The target was a bacterial YdhR family protein: MAQKLVQINFHYAIPKQQLQAGTDEALALIQQAPGLIWKIWIYNDQDKIAGGIYLFENEDTARAYANGPVVASLKNSPVFSDFNVRLFDIMREQSQATHAYLGGSFPH

The starting binder was a nanobody, numbered sequentially along its chain: QVQLQESGGGLVQAGGSLRLSCAASGRTSGIYITAWFRQTPGKEREFVAAIRLSDDSTLYADSVKGRLTISRGNAKNTVSLQMNVLKPDDTAVYYCAAKRREGDNSKRYWGQGTQVTVSS

Predicted starting complex, target first:
Amino acid sequence: MAQKLVQINFHYAIPKQQLQAGTDEALALIQQAPGLIWKIWIYNDQDKIAGGIYLFENEDTARAYANGPVVASLKNSPVFSDFNVRLFDIMREQSQATHAYLGGSFPH
Amino acid sequence: QVQLQESGGGLVQAGGSLRLSCAASGRTSGIYITAWFRQTPGKEREFVAAIRLSDDSTLYADSVKGRLTISRGNAKNTVSLQMNVLKPDDTAVYYCAAKRREGDNSKRYWGQGTQVTVSS
């Protein structure tokens, strides 16, 4: 089954320092997410947008995460809002040719 | 689509009490969290307290635990913040915020703010 990328963005209504201090519990849960290959953690403090770019083994695991308890917990937090959750297919050859790590050996 | 109006701010001496109120109007169905934030000049806005409207569960910032209480107000679509044993450090503009479900997302709406000033 083809790998799937999840992109999540949301606004945070707290200082960046507090956002960063709150990542320890999320980190532990995300490390245990079924099918997760890697996550790039992102934020833009000028626009107050945080989130992640997640690579999953397949669509089933990506969809389970996007609809799962970690994302639901974020949506129930009083300090986060305005969620954007999107799933993407990956242009695999172009990505690998530009040195993206997709969880295996690069061709050539 | 959602308007929030804060009331109850003002000047109070240290050790005193104030009760803030937040009234929601407009498209209020789908609001599921109401919260209070505050901001002092030169600092970023900080979280104070929240109530989840499905079960009235509450969350408080550590700096206000035991002194501030968030609850549903007496009037429909209102939430209150009872503020006791006020300190000069509690001086800020207090903002009400509501989160409303909009499809698979949630959108936050802000009030205009109400000034609370605690004098020594």
């Amino acid at each position: 089954m083809a790998q799937k990328l999840v992109q999540i963005n949301f606004h945070y209504a707290i200082p960046k320092q507090q956002l960063q201090a709150g990542t320890d519990e999320a980190l532990a849960l995300i490390q245990q997410a079924p099918g997760l290959i890697w996550k790039i953690w992102i934020y833009n403090d000028q626009d107050k947008i945080a989130g992640g770019i997640y690579l999953f083994e397949n669509e089933d695991t990506a969809r389970a995460y996007a609809n799962g308890p970690v994302v639901a917990s974020l949506k129930n937090s009083p300090v986060f809002s305005d969620f954007n959750v999107r799933l993407f297919d990956i242009m695999r050859e172009q990505s690998q040719a530009t040195h993206a790590y997709l969880g295996g050996s690069f061709p050539h | 689509q959602v308007q929030l109006q804060e009331s109850g701010g003002g000047l109070v001496q240290a050790g005193g009490s104030l009760r803030l109120s937040c009234a929601a109007s407009g498209r209020t169905s789908g609001i599921y969290i109401t919260a209070w934030f505050r901001q002092t000049p030169g600092k970023e806005r900080e979280f104070v307290a929240a109530i989840r409207l499905s079960d009235d569960s509450t969350l408080y910032a550590d700096s206000v635990k035991g002194r501030l209480t968030i609850s549903r107000g007496n009037a429909k679509n209102t939430v209150s913040l009872q503020m006791n044993v006020l300190k000069p450090d509690d001086t800020a503009v207090y903002y009400c915020a509501a989160k409303r479900r909009e499809g698979d997302n949630s959108k936050r709406y802000w009030g205009q703010g109400t000034q609370v000033t605690v004098s020594s």

All structures and effects on binding described here were predicted by computer, and none was measured in a laboratory.

## Trial 1: I33T and N105L

Together, I33T in CDR1 and N105L in CDR3 brought a large predicted loss. The binder's Ile33 had rested against target Asn76 and Pro78, while its Asn105 had met target Asp82 and Phe83, hydrogen bonding to the Phe83 backbone. The variant could not be placed reliably on the target, and either swap may have been responsible.

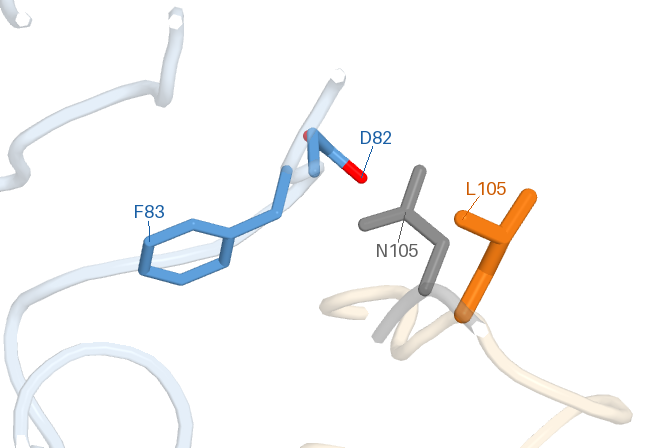
N105L beside target Asp82 and Phe83, with the old side chain in gray, the new one in orange and target residues in blue. In every panel, a dashed line is a polar contact in that particular model; the text counts only contacts that most of the models share.

## Trial 2: S106N

The CDR3 swap S106N was computed to be neutral. Asparagine preserved the backbone-to-backbone hydrogen bond with target Asp82 and added a bond to that same backbone, but binder Asn105 lost its packing against Asp82. These changes may have offset each other, and the starting sequence stayed.

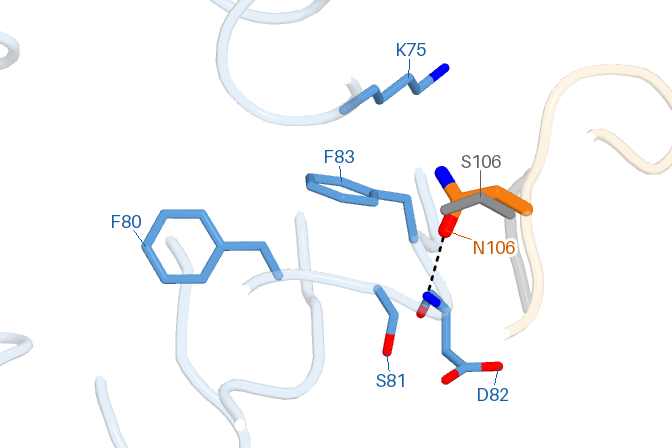
S106N with target Lys75 and Phe80 through Phe83.

## Trial 3: K99L

K99L, in CDR3, was computed to be unfavorable. Lysine had hydrogen bonded to the backbone of target Lys75, Ser77 and Phe80, whereas leucine, which has no polar tip, kept only the packing against Pro78. Binder Arg101 gained a hydrogen bond to target Asn76, apparently too little to compensate.

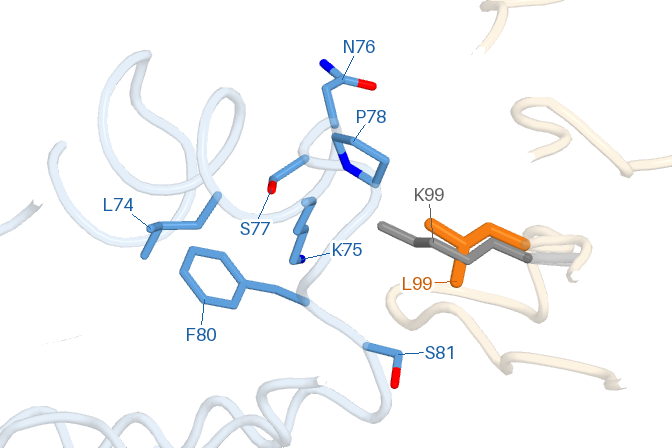
K99L with target Lys75, Ser77, Pro78 and Phe80.

## Trial 4: Y32F and K99L

Pairing K99L with Y32F in CDR1 gave a predicted gain, and this became the best design so far. Without the tyrosine hydroxyl, Phe32 lost the hydrogen bond to the target's Lys75 backbone and only grazed Lys75 and Asn76. Leu99 again lay against target Pro78, and binder Arg101 again bonded to Asn76. Binder Ile33 and Arg108 lost their packing with target Asn76 and Ser81, respectively.

The contacts did not explain the gain. Comparison with trial 3 showed that Y32F helped when Leu99 was present, but Y32F was never tried alone.

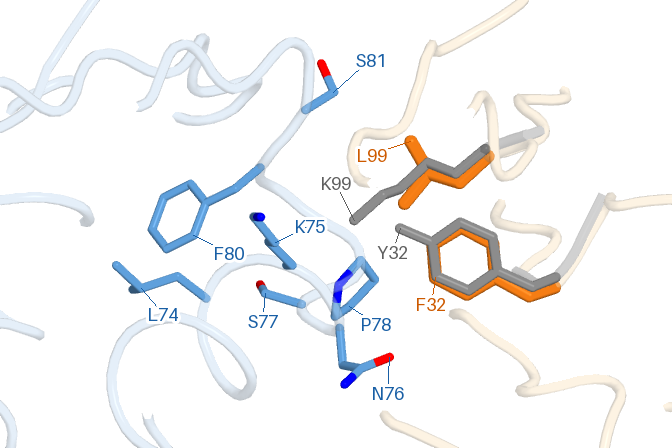
Y32F and K99L with target Lys75, Asn76, Ser77, Pro78 and Phe80.

## Trial 5: S106N

On the new background, S106N again made no appreciable predicted difference and was not kept. Asn106 retained the main-chain bond with target Asp82 and added a hydrogen bond to the Lys75 backbone. As in trial 2, an extra hydrogen bond did not amount to a better design.

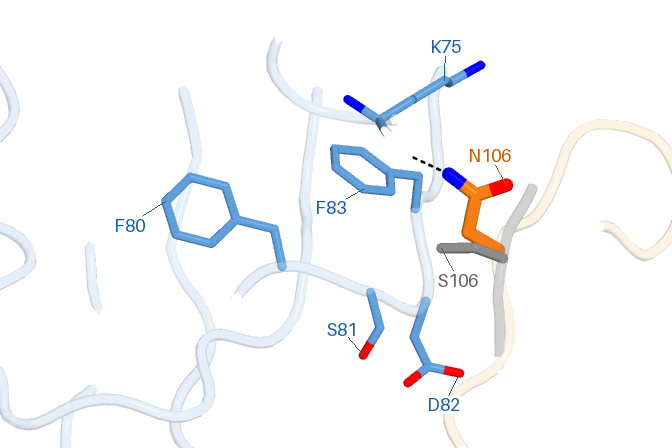
S106N near target Lys75, Ser81 and Asp82.

## Trial 6: R101Y and N105L

The CDR3 swaps R101Y and N105L were computed to be strongly unfavorable. Arg101 had hydrogen bonded to target Asn76 and the Lys75 backbone, but tyrosine merely brushed Asn76. Leu105 still touched target Phe83, though its hydrocarbon side chain could not bond to the backbone there. Both positions lost polar contacts, so the cost could not be assigned to one.

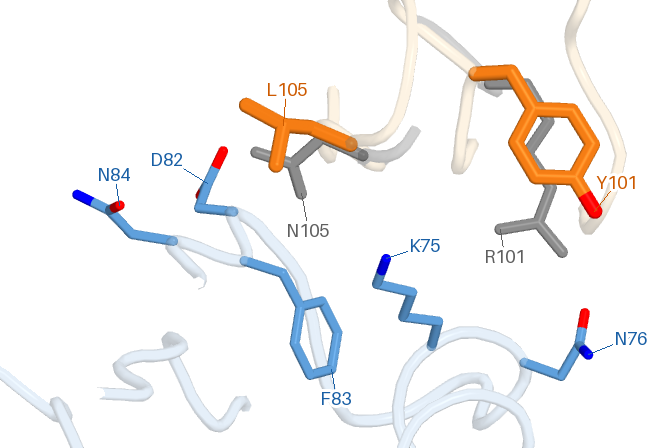
R101Y and N105L with target Lys75, Asn76, Asp82 and Phe83.

## Trial 7: F32I

A large predicted loss followed F32I. Isoleucine, like phenylalanine, made only slight contact with the target. Elsewhere, however, binder Leu99 lost its packing on target Pro78, and binder Arg101 its bond to Asn76. The aromatic ring may therefore have helped hold CDR3 in place, a job that branched isoleucine could not do.

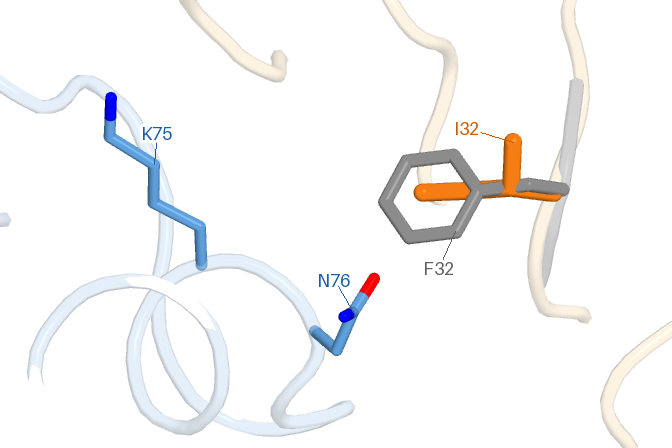
F32I beside target Lys75 and Asn76.

## Trial 8: L59H and S106D

Combining L59H in CDR2 with S106D was strongly unfavorable in the prediction. Leu59 had lain against target Pro78, while the more polar histidine found no lasting contact. Asp106 kept the main-chain bond with target Asp82, but binder Asn105 lost its Asp82 packing and its bond to Phe83. Weaker hydrophobic packing and repulsion between the aspartates were both plausible causes.

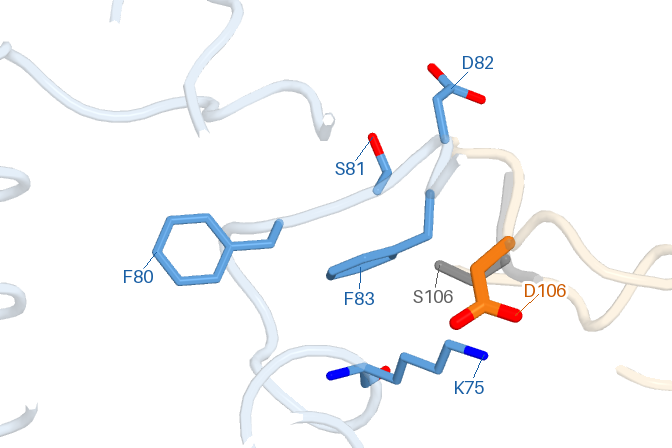
S106D with target Lys75, Asp82 and Phe83.

## Trial 9: N105L and S106K

N105L with S106K produced a large predicted loss. The original binder residues had held the target's Asp82 and Phe83 stretch through packing and hydrogen bonds, and the variant had no dependable bound arrangement. Every design containing N105L had now fared badly, though always with a second swap.

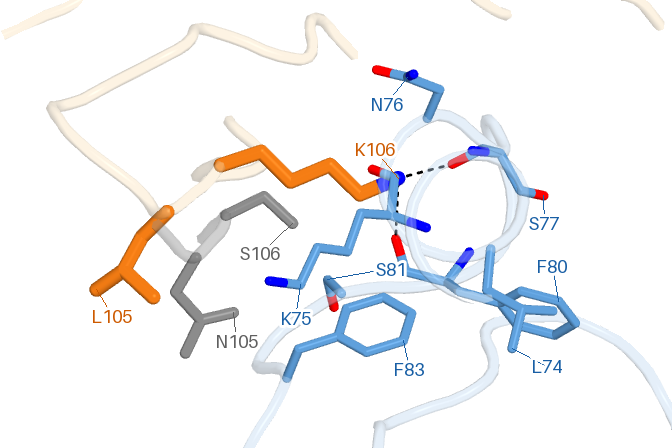
N105L and S106K with target Lys75, Phe80, Ser81 and Phe83.

## Trial 10: F32D

F32D was computed to be unfavorable, though less so than F32I. The ring's light touch on target Lys75 and Asn76 vanished, and aspartate made no persistent contact in its place. This fitted the idea that the position needed an aromatic ring more for support than for direct contact.

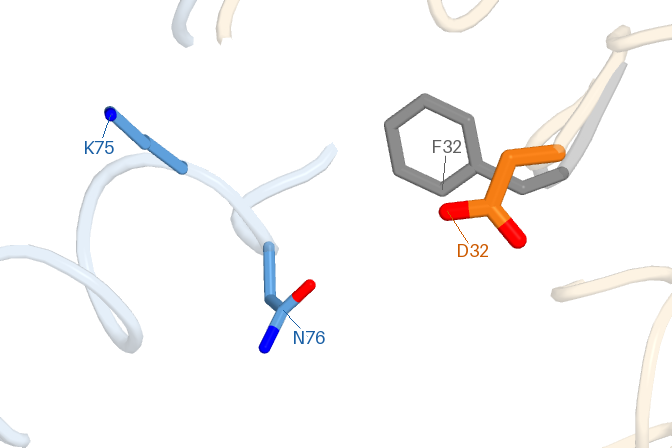
F32D beside target Lys75 and Asn76.

## Trial 11: R52Y

The CDR2 swap R52Y was computed to be favorable and joined Y32F and K99L in the best design so far. Arginine and tyrosine both hydrogen bonded to the backbone of target Asn76, so the contacts left the gain unexplained. Possibly the stiffer, uncharged tyrosine made that bond at a lower cost in flexibility and displaced water.

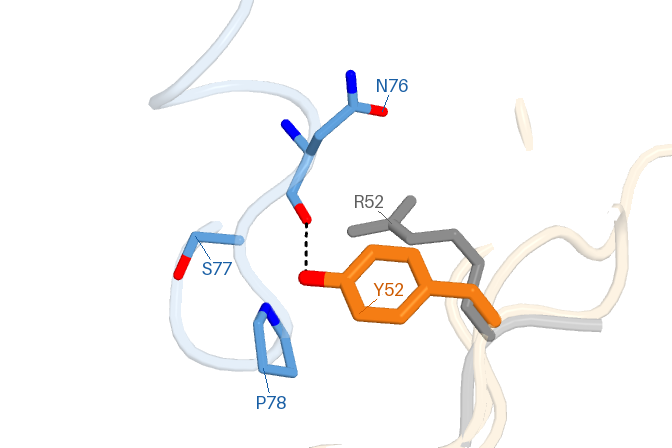
R52Y with target Asn76, Ser77 and Pro78.

## Trial 12: Y52R and N105Y

Y52R together with N105Y led to a large predicted loss. The restored Arg52 hardly reached target Asn76. Tyr105 lay against target Phe83 and Asn84 but lacked asparagine's bond to the Phe83 backbone. Undoing the previous gain probably accounted for some of the loss, and the missing bond may have added to it.

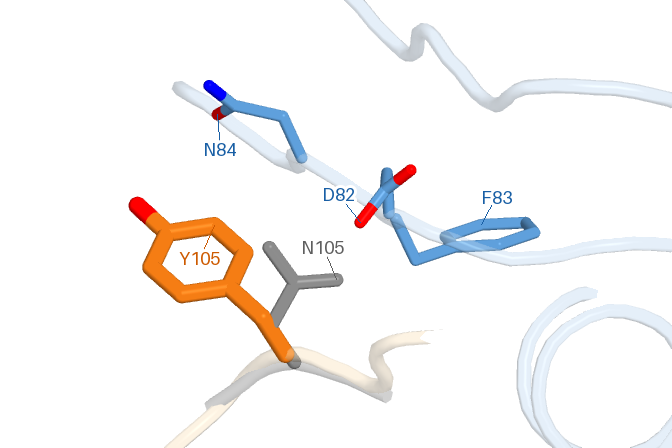
N105Y with target Asp82, Phe83 and Asn84.

## Trial 13: R108Q

R108Q, in CDR3, came out as a predicted loss. Arginine had hydrogen bonded to the backbone of target Pro78 and Phe80 while packing against Val79. Glutamine only skimmed target His11, Ala13, Pro78 and Ser81. Although polar, it seemed to lack the reach and broad hydrogen-donating tip that this loop required.

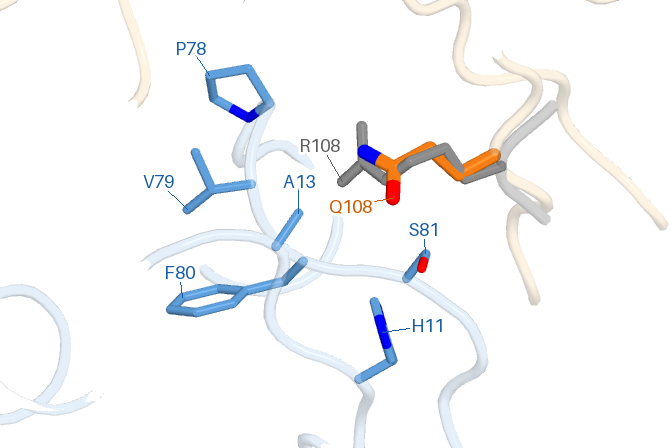
R108Q with target His11, Ala13 and Pro78 through Ser81.

## Trial 14: F32E and Y52R

The pair F32E and Y52R was computed to be highly unfavorable. Glu32 had no stable contact with the target. Arg52 kept the bond to the target's Asn76 backbone, but binder Arg101 lost its own bond to Asn76, as it had with F32I. Both swaps removed rings that earlier trials had favored, so both probably contributed.

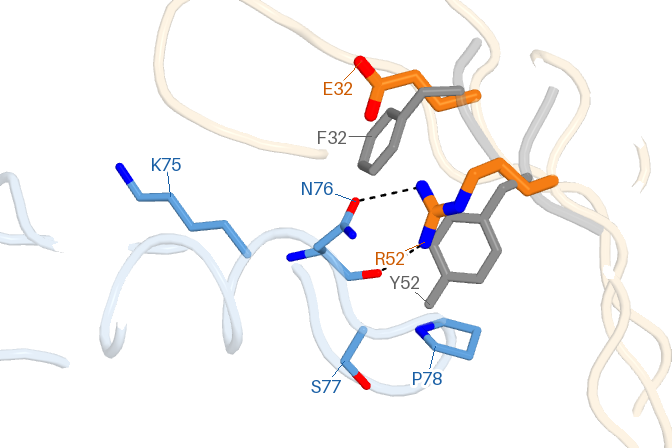
F32E and Y52R with target Lys75 through Pro78.

## Trial 15: R108W

On its own, R108W caused a large predicted loss. Arginine's contacts with target Pro78, Val79 and Phe80 gave way to a complex that could not be modelled with confidence. A bulky, rigid indole was presumably a poor substitute for a flexible chain that reached the target's backbone.

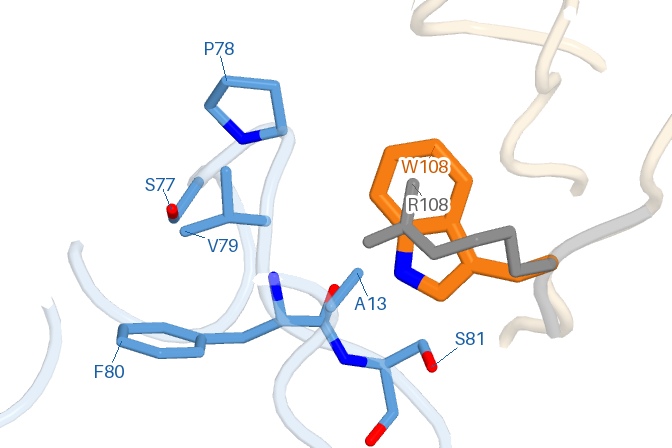
R108W laid onto the earlier design's pose, with target Ala13, Pro78, Val79 and Phe80.

## Trial 16: L59I and R108G

The prediction for L59I with R108G was a large loss, with no trustworthy binding position. Glycine removed the whole side chain that had engaged target Pro78 through Phe80, while isoleucine reshaped another contact with Pro78. The earlier losses at binder position 108 made R108G a likely contributor, but L59I was not tested separately.

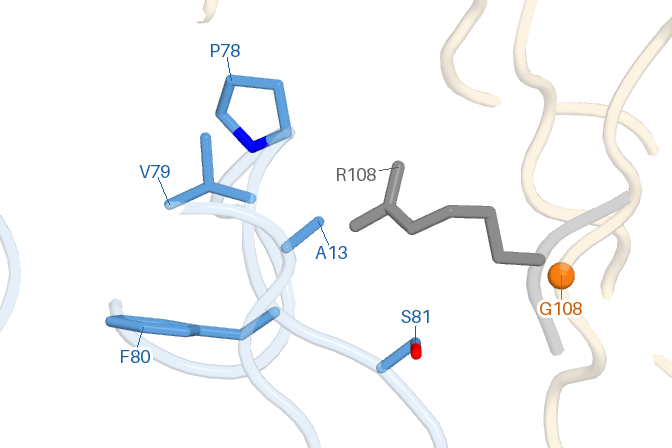
R108G laid onto the earlier design's pose, with target Pro78, Val79 and Phe80.

## Trial 17: N105D

N105D was computed to be strongly unfavorable. Aspartate lost the contacts with target Asp82 and Phe83 and only glanced off Lys75. It resembles asparagine in size, but its side chain cannot donate a hydrogen bond, and its negative charge may have been repelled by Asp82. Missing amide chemistry could also explain why the leucine and tyrosine variants fared badly.

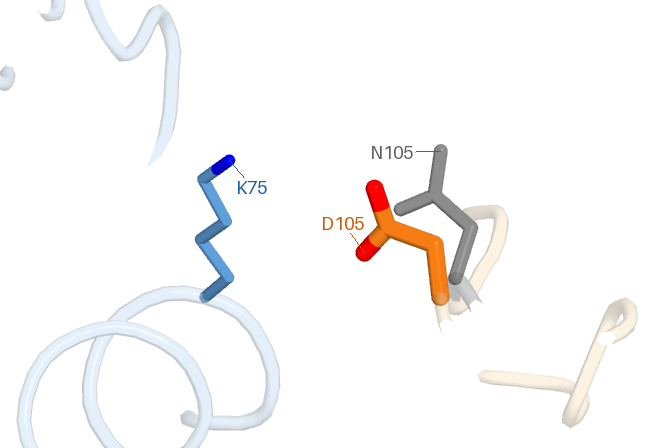
N105D with target Lys75, the old binder laid onto the new pose.

## Trial 18: I33V

I33V left predicted binding essentially unchanged and was not adopted. Valine packed against target Pro78 as isoleucine had, and neighboring binder Phe32 settled against Asn76. A slightly smaller branched hydrocarbon seemed sufficient here.

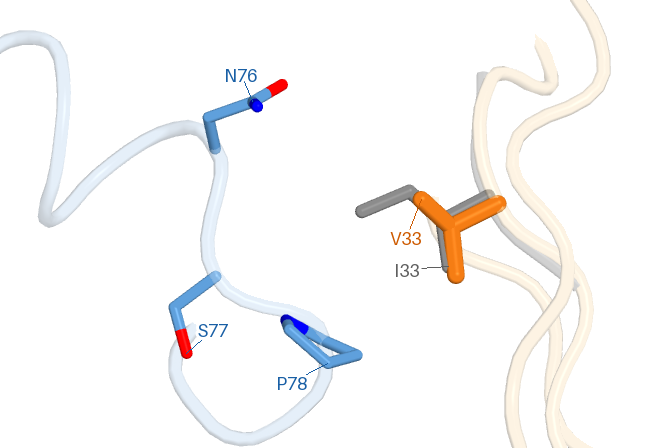
I33V with target Asn76, Ser77 and Pro78.

## What the predictions favored

The best design overall came from trial 11 and carried Y32F, R52Y and K99L, a large predicted gain over the start with a confidently modelled interface.

Its sequence was: QVQLQESGGGLVQAGGSLRLSCAASGRTSGIFITAWFRQTPGKEREFVAAIYLSDDSTLYADSVKGRLTISRGNAKNTVSLQMNVLKPDDTAVYYCAALRREGDNSKRYWGQGTQVTVSS

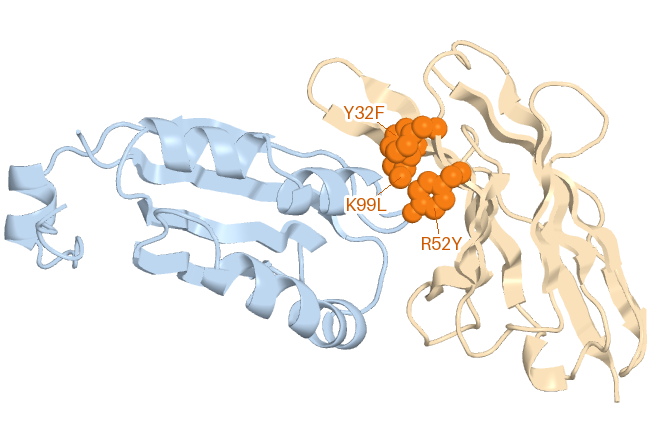
The whole final complex, with the target in pale blue, the binder in pale orange and the side chains that differ from the start as orange spheres.

The predictions favored a largely nonpolar cradle for target Pro78, formed by binder Ile33, Phe47, Ala50, Leu59 and Leu99. Valine served equally at position 33, and Leu99 paid off only alongside Phe32. The binder's untested framework residues extended the interface: Phe37 and Trp110 met target Ala13, Phe37 and Phe47 met Val79, and Glu44 formed a salt bridge with Lys48.

Around this patch, the predictions favored hydrogen bonds to the target's exposed backbone. Binder Tyr52 reached Asn76, Arg101 reached Lys75 and Asn76, Asn105 reached Phe83, and Arg108 reached Pro78 and Phe80. Binder position 106 bonded to Asp82 through its main chain and accepted serine or asparagine.

The clearest things to avoid were replacing Arg108, trading the amide of Asn105 for an acid, and exchanging the ring of Phe32 for a branched or acidic side chain, however little that ring touched the target.